Designing an antibody Fv against an Actinomycetota endonuclease

The target was an endonuclease from Actinomycetota: MNATTTITSKAHAAVRRYLEIKGYAVVEDGWAHGQDAVDFIARDGDALVFITTQVRDNVGEGIPEIARDRKAFERIAAAYLTDADITDCAVRLDTVSLLVIGNDRALLKHHINALGEVG

The starting Fv, numbered sequentially along each chain, was: VH: EVKLVESGGDLVKPGGSLKLSCAASGFTIDDYIMSWVRQTPDKRLEWVATIRYDGGSTYYPDSVKGRFTISRDNAKNTLYLQMSSLKSEDTAMYYCARRPRYSYGDMDYWGQGTTVTVSS VL: DIELTQSPSSLTVTAGEKVTMSCKSSQSLLLSGTSKNTLTWYQQKPGQPPKLLIYWASYRHSGVPDRFTGSGSGRDFTLTISSVQAEDLAVYYCQNYFGSRATFGAGTKLELK

A model of the two together, with the target as the first chain:
Amino acid sequence: MNATTTITSKAHAAVRRYLEIKGYAVVEDGWAHGQDAVDFIARDGDALVFITTQVRDNVGEGIPEIARDRKAFERIAAAYLTDADITDCAVRLDTVSLLVIGNDRALLKHHINALGEVG
Amino acid sequence: EVKLVESGGDLVKPGGSLKLSCAASGFTIDDYIMSWVRQTPDKRLEWVATIRYDGGSTYYPDSVKGRFTISRDNAKNTLYLQMSSLKSEDTAMYYCARRPRYSYGDMDYWGQGTTVTVSS
Amino acid sequence: DIELTQSPSSLTVTAGEKVTMSCKSSQSLLLSGTSKNTLTWYQQKPGQPPKLLIYWASYRHSGVPDRFTGSGSGRDFTLTISSVQAEDLAVYYCQNYFGSRATFGAGTKLELK
Repeated sequence: MNATTTITSKAHAAVRRYLEIKGYAVVEDGWAHGQDAVDFIARDGDALVFITTQVRDNVGEGIPEIARDRKAFERIAAAYLTDADITDCAVRLDTVSLLVIGNDRALLKHHINALGEVG
Repeated sequence: EVKLVESGGDLVKPGGSLKLSCAASGFTIDDYIMSWVRQTPDKRLEWVATIRYDGGSTYYPDSVKGRFTISRDNAKNTLYLQMSSLKSEDTAMYYCARRPRYSYGDMDYWGQGTTVTVSS
Repeated sequence: DIELTQSPSSLTVTAGEKVTMSCKSSQSLLLSGTSKNTLTWYQQKPGQPPKLLIYWASYRHSGVPDRFTGSGSGRDFTLTISSVQAEDLAVYYCQNYFGSRATFGAGTKLELK
């Protein structure tokens, strides 16, 4: 049961649990189209949320900042909507950063609607 | 031990219909993305349908879209493929396969297959 | 759409020899900002379904012997069997998910003399 899923880091599973606790309905646990990828696609109400993550275990470097690539987001959102035959859906990009600070401990930073913050 | 057992393959005429079943044992399909993949007589593999673990999202290639419907009954631990408007090019061995939730394409277990022949 | 081209279409070798086979993708499978490639290898022995062999281009599935090595990145991928055994007679397929759509190569058939 676990060979393919064991390549998923503990951090990926932790972010999934976080998203579910926040009330997101995870529909994809990783989705890639060409060189573009997101770590989750989830529903938050009627919106489809594309989620990128970054995990760091070097405490001295602090919580990682995730690059907010509007063009990559637009490409992968368009690809997913086409694949799923979805024609009318609000989409957004969220980022989730983790800094692992112990065996089972991490600091988490979630930026909701990350492209809306920058414009 | 993990098993996937396909059934329902048969000889049918063009334009006909068939429903394939895939019974899972040794695990529950609840947490798996389930797919049908066919192997044509020339031994090429072709993906034909995928259904997410929640049953709400299904995916098909253009070659079968509108003719094939994948479904799952998690209570019965069973995957289905309803095929209609069958063509000679649909002749193949049909496998069901599971894919873990976090996967970029690996189907980690395949059933033994069931043969569909479409011939006049 | 993506194309996966496997070569050669067949190989005939003597037991104990090293075997190398190729899978080439029409587009890069390297996920940006990572070292991960979304390429999978399957082994299909005669009369059996395909079995997962290698995922993410280079990671062996549980139970796969050390003689199987996946390598490559971007568009060019290789499966190597360091010392072929009789039980390795099979067709080997590469596969990728591009979005929700799976694509398989045509396969490389391995035979022993």

Every structure and binding change here was predicted by computer, not measured in the lab.

1. The first step was heavy-chain Arg101→Tyr + light-chain Thr34→Arg. Arg101 had salt-bridged target Asp29 while pressing against like-charged Arg16; Thr34 had no lasting contact. Binding was expected to increase, and this variant became the template, the best design so far. The pose shifted, Tyr101 lay against target Arg16, and Arg34 bonded to the target's Ala37 backbone and Asp39 carboxylate. The new salt bridge, relieved repulsion or both may have helped.

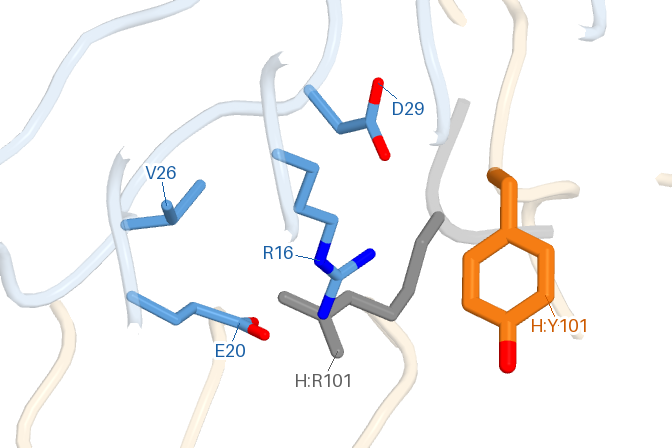
Heavy-chain Arg101→Tyr is shown near target Arg16 and Asp29, with the old side chain gray, the new one orange and target residues blue. Each close-up shows one of several predicted models, with close polar atoms joined by dashes; some don't hold up in repeat predictions, and the text doesn't count them.

2. Next came heavy-chain Tyr104→Ile + light-chain Phe98→Tyr. Tyr104 had covered target Gly30, Trp31, Ala32 and Ala37, and Phe98 had touched His33 and Gly34. This variant was predicted to bind less tightly than the template. Ile104 kept only target Ala32 and Tyr98 only His33, so reduced packing was a plausible cause.

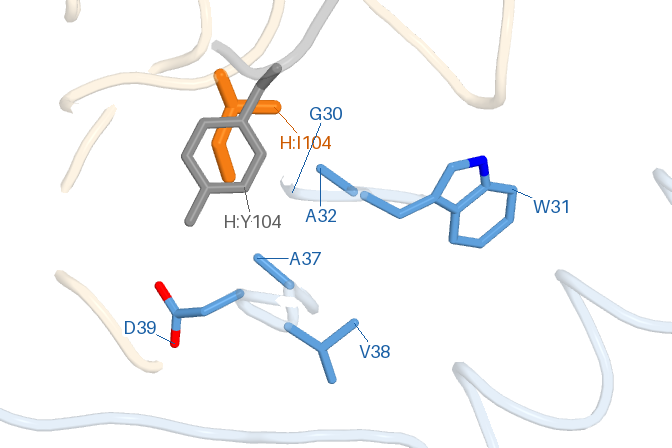
Heavy-chain Tyr104→Ile is shown with target Gly30, Trp31, Ala32 and Ala37.

3. Heavy-chain Tyr53→Phe + light-chain Ser100→Gly followed. Tyr53 had hydrogen-bonded to target Arg16 and Asp29, and Ser100's backbone to target Asp83. In the prediction, the variant behaved as a severely compromised binder. No reliable pose emerged, so contacts could not explain the loss.

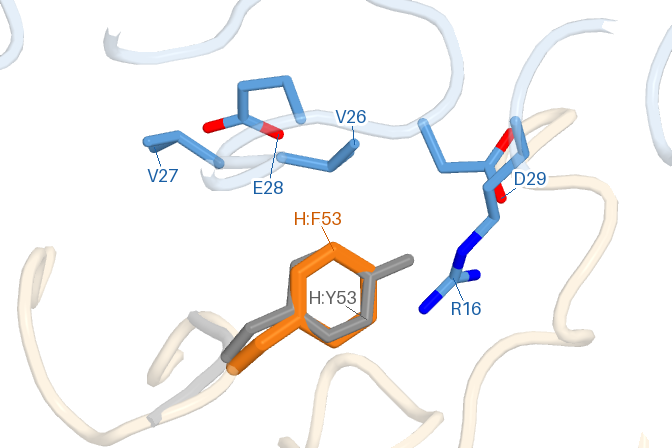
Heavy-chain Tyr53→Phe is laid onto the template's pose beside target Arg16 and Val26 through Asp29.

4. Light-chain Phe98→Ser + Gly99→Ser changed the ring resting on target His33 and Gly34 and the glycine bonded to the target's Ala32 backbone. Predicted binding roughly equalled the template's. Both serines hydrogen-bonded to that backbone and Ser99 also to target His33, perhaps offsetting the lost packing. The template stayed unchanged.

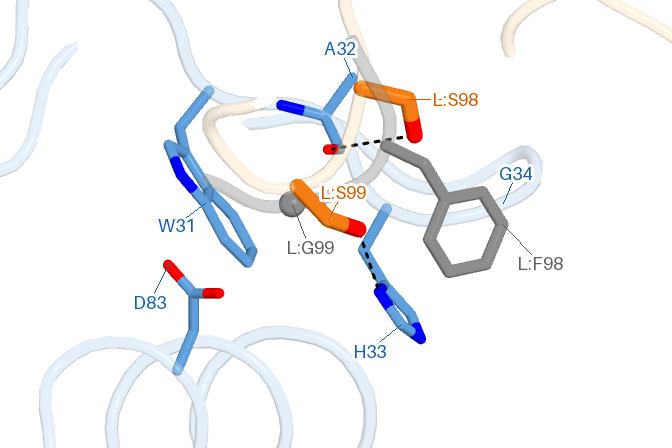
Light-chain Phe98→Ser + Gly99→Ser is shown with target Ala32, His33 and Gly34.

5. This step was light-chain Ser28→Glu + Leu31→Val + Gly99→Gln. On the target, Ser28 had grazed Gln35, Leu31 had contacted Ala32, Gln35 and Ala37, and Gly99 had bonded to Ala32's backbone. Binding was expected to fall sharply below the template's. The pose was too uncertain to implicate any one swap.

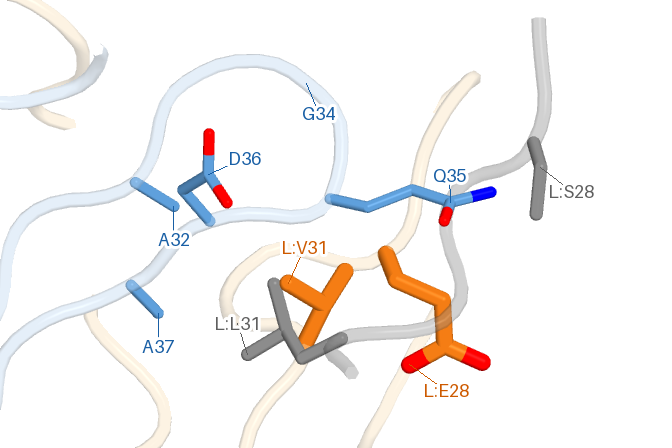
Light-chain Ser28→Glu + Leu31→Val is shown with target Ala32, Gln35 and Ala37.

6. Then came heavy-chain Tyr101→Val + heavy-chain Tyr104→Ile + light-chain Ser32→Arg. The old residues had met, respectively, target Arg16, the patch around Trp31 and the Gln35 backbone. The variant was predicted to bind about as tightly as the template and was not kept. Val101's backbone bonded to target His12, and Ile104 touched only Gly30 and Ala32. Arg32 salt-bridged target Asp36 but approached like-charged Arg75. Gains and losses may have cancelled.

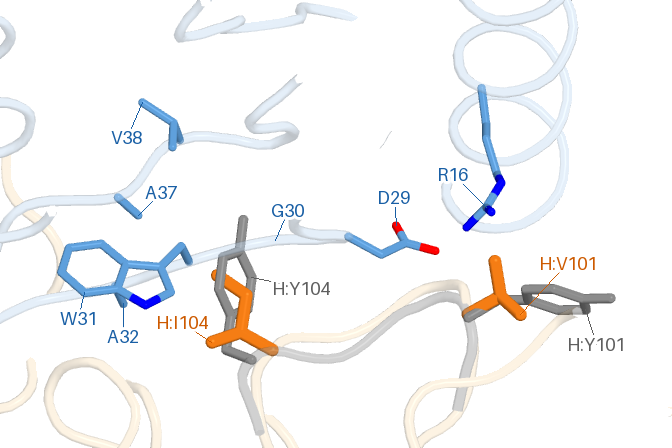
Heavy-chain Tyr101→Val + Tyr104→Ile is shown with target Arg16 and Asp29 through Ala32.

7. Heavy-chain Arg99→Lys + Tyr101→Ile + Tyr104→Val altered CDR-H3. Arg99 had held target Glu28 and the Asp29 and Gly30 backbones, while the tyrosines had met target Arg16 and the Trp31 patch. The variant was modelled as a much weaker binder than the template. Its placement was unreliable, leaving the cause open.

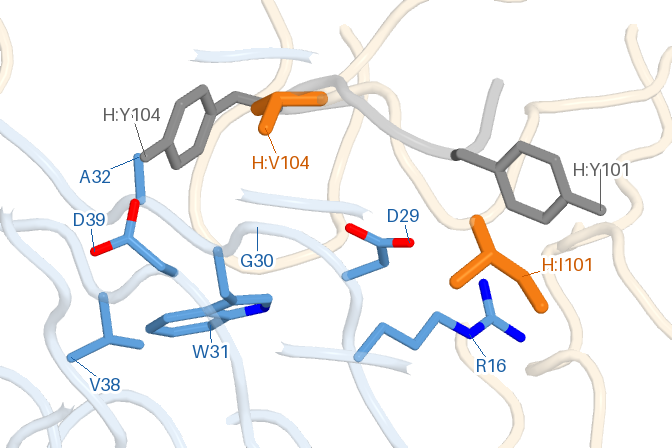
Heavy-chain Tyr101→Ile + Tyr104→Val is laid onto the template's pose near target Arg16 and Trp31.

8. Heavy-chain Tyr102→Val + light-chain Tyr59→Phe replaced one tyrosine lying against target Thr8, Ser9 and His12, and another touching target Thr5. Predicted binding was worse than the template's. Valine may have been too small to reach the target's helix, but there was no dependable pose to check.

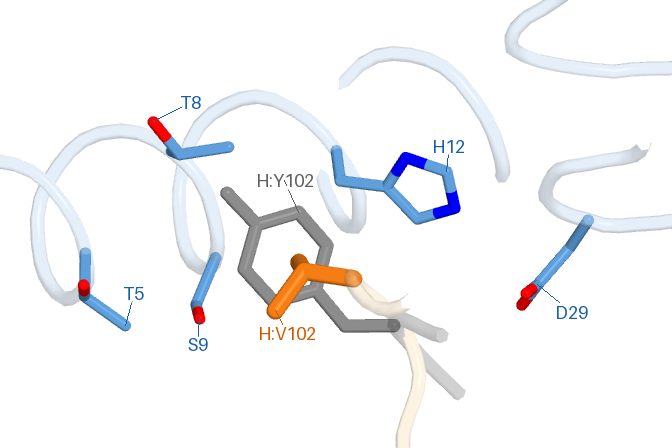
Heavy-chain Tyr102→Val is shown with target Thr8, Ser9 and His12.

9. The next step combined heavy-chain Tyr59→Arg + heavy-chain Tyr101→Arg + light-chain Tyr59→Thr. On the target, the first tyrosine had contacted Tyr80, Asp83 and Ala84, the second Arg16 and the third Thr5. Binding was expected to increase, and all three swaps entered the template. Arg59 kept its predecessor's contacts and added a salt bridge to target Asp83. That seemed the likeliest benefit, although it was not isolated, since Arg101 again faced target Arg16 and Thr59 made no stable contact.

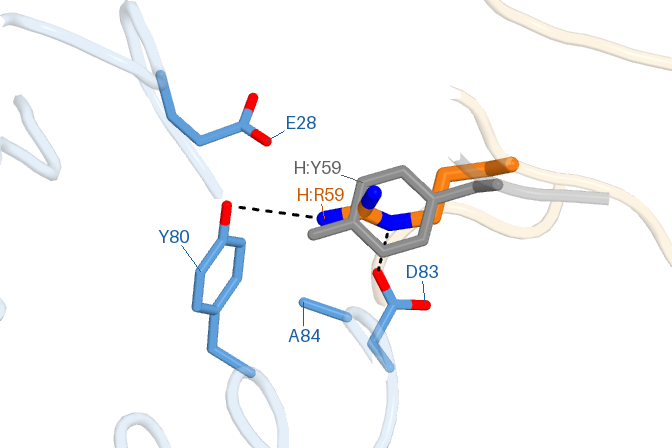
Heavy-chain Tyr59→Arg is shown with target Glu28, Tyr80, Asp83 and Ala84.

10. Heavy-chain Ser103→Asp + Tyr104→Arg followed. Ser103 had brushed target Asp29 and Gly30; Tyr104 had covered the Trp31 patch and bonded to the target's Val38 backbone. The variant was predicted to bind far less tightly than the template. No trustworthy pose emerged, though an acid beside Asp29 and the missing ring were both possible causes.

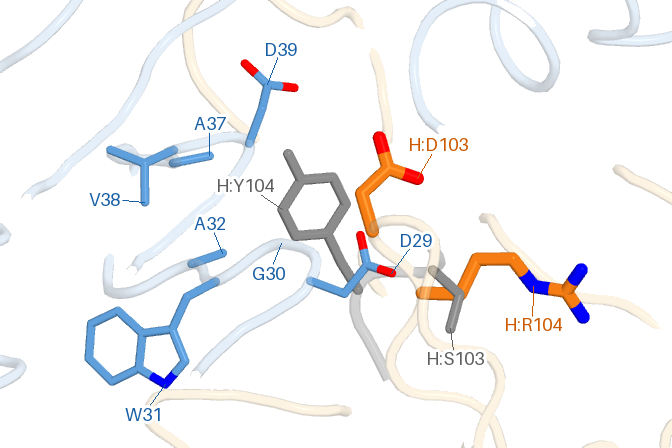
Heavy-chain Ser103→Asp + Tyr104→Arg is shown with target Asp29, Trp31 and Val38.

11. In heavy-chain Arg52→Thr + light-chain Phe98→Tyr, the arginine had salt-bridged target Glu28 and bonded to the Val26 and Val27 backbones; the phenylalanine had touched target His33 and Gly34. The variant was modelled as an improved binder and became the template. Thr52 simply rested on Val27, Tyr98 kept both ring contacts, and heavy-chain Tyr53 regained target Arg16. With several polar bonds lost, the contacts did not clearly explain the gain.

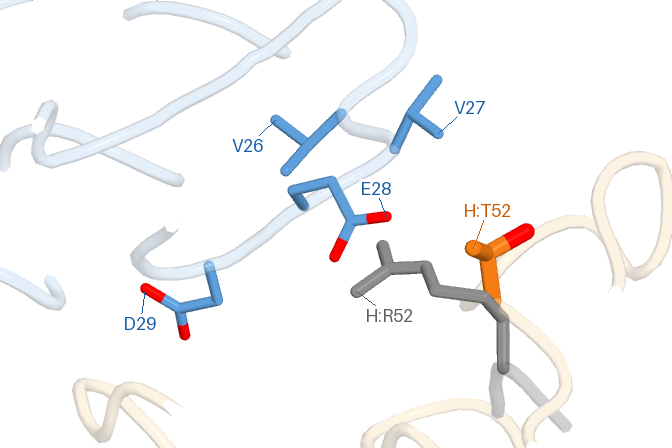
Heavy-chain Arg52→Thr is shown with target Val26 through Asp29.

12. Light-chain Ser35→Asp changed a CDR-L1 residue with no persistent target contact. Predicted binding was about level with the template's, and the swap was dropped. The aspartate found no steady partner either, which probably explained the indifference.

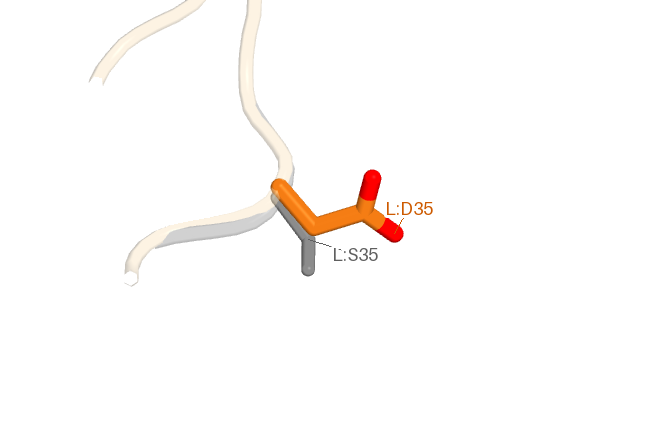
Light-chain Ser35→Asp is shown with no target residue near enough to draw.

13. Heavy-chain Tyr53→Leu replaced a ring that had lain along target Val26 through Asp29 and hydrogen-bonded to Arg16 and Asp29. Binding was expected to increase, and leucine joined the template. Leu53 kept the packing along that stretch and formed a backbone-to-backbone bond with target Val27, while heavy-chain Tyr102 gained one with target Asp29. The smaller hydrophobic side chain probably let the backbones approach more closely.

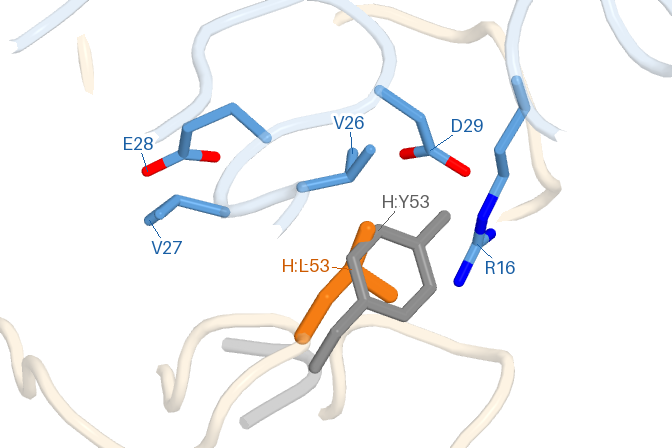
Heavy-chain Tyr53→Leu is shown with target Arg16 and Val26 through Asp29.

14. Heavy-chain Leu53→Tyr + Arg59→Tyr restored two starting residues. Leu53 had lined the strand around target Val27, and Arg59 had by now salt-bridged both target Glu28 and Asp83. The variant was modelled as a far poorer binder than the template. The tyrosines made hydrogen bonds of their own, but both salt bridges and the two new backbone-to-backbone bonds vanished, suggesting that each swap contributed.

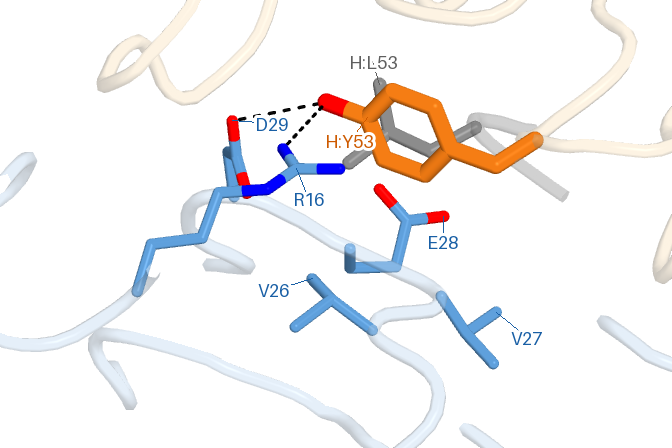
Heavy-chain Leu53→Tyr is shown with target Arg16 and Val26 through Asp29.

15. Heavy-chain Leu53→Lys + light-chain Tyr98→Gln changed residues lying on target Val26 through Asp29 and on His33 and Gly34, respectively. Predicted binding was worse than the template's. Lys53 salt-bridged target Asp29 but neared Arg16, and Gln98 bonded to the target's Gly34 backbone. These polar contacts apparently did not repay the lost packing.

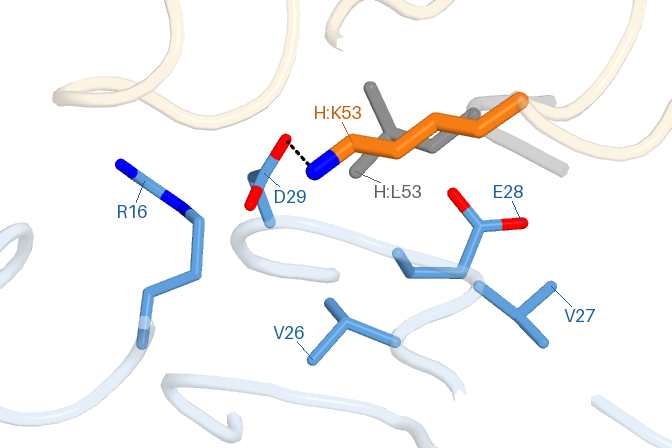
Heavy-chain Leu53→Lys is shown with target Arg16 and Val26 through Asp29.

The best design came from step 13 and was predicted to bind far better than the start, with a confidently modelled interface. It carried heavy-chain Arg52→Thr + Tyr53→Leu + Tyr59→Arg and light-chain Thr34→Arg + Tyr59→Thr + Phe98→Tyr.

Its sequence was: VH: EVKLVESGGDLVKPGGSLKLSCAASGFTIDDYIMSWVRQTPDKRLEWVATITLDGGSTRYPDSVKGRFTISRDNAKNTLYLQMSSLKSEDTAMYYCARRPRYSYGDMDYWGQGTTVTVSS VL: DIELTQSPSSLTVTAGEKVTMSCKSSQSLLLSGRSKNTLTWYQQKPGQPPKLLIYWASTRHSGVPDRFTGSGSGRDFTLTISSVQAEDLAVYYCQNYYGSRATFGAGTKLELK

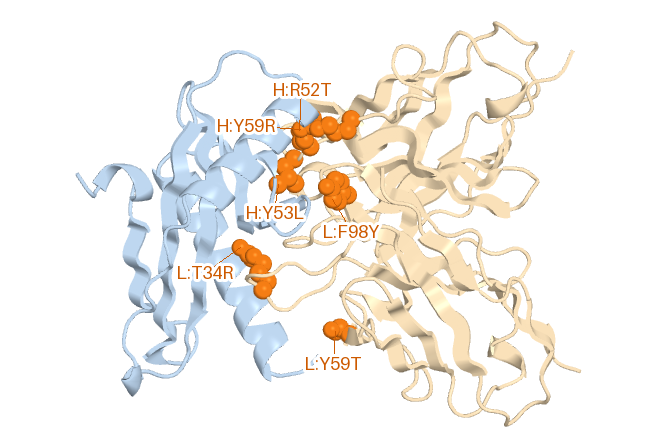
The final complex is shown with the target pale blue, the binder pale orange and side chains differing from the start as orange spheres.

Overall, the predictions favored compact, uncharged side chains against the target's Val27 strand: leucine at heavy-chain 53, the only gain isolated to one swap, and probably threonine at 52. They also favored designs with arginines facing target acids, heavy-chain Arg59 reaching Glu28 and Asp83, heavy-chain Arg99 reaching Glu28, and light-chain Arg34 reaching Asp39. Aromatic rings supplied much of the packing, with heavy-chain Tyr102 on the target's His12 helix, heavy-chain Tyr104 on its Trp31 patch and light-chain Tyr98 on its His33 and Gly34. Light-chain Ser32 and Gly99 added backbone hydrogen bonds.

The warnings were less certain, because they came from combined swaps. The predictions argued against removing the rings at heavy-chain 102 and 104 without compensating contacts, and against introducing charge at heavy-chain 53, 103 or 104.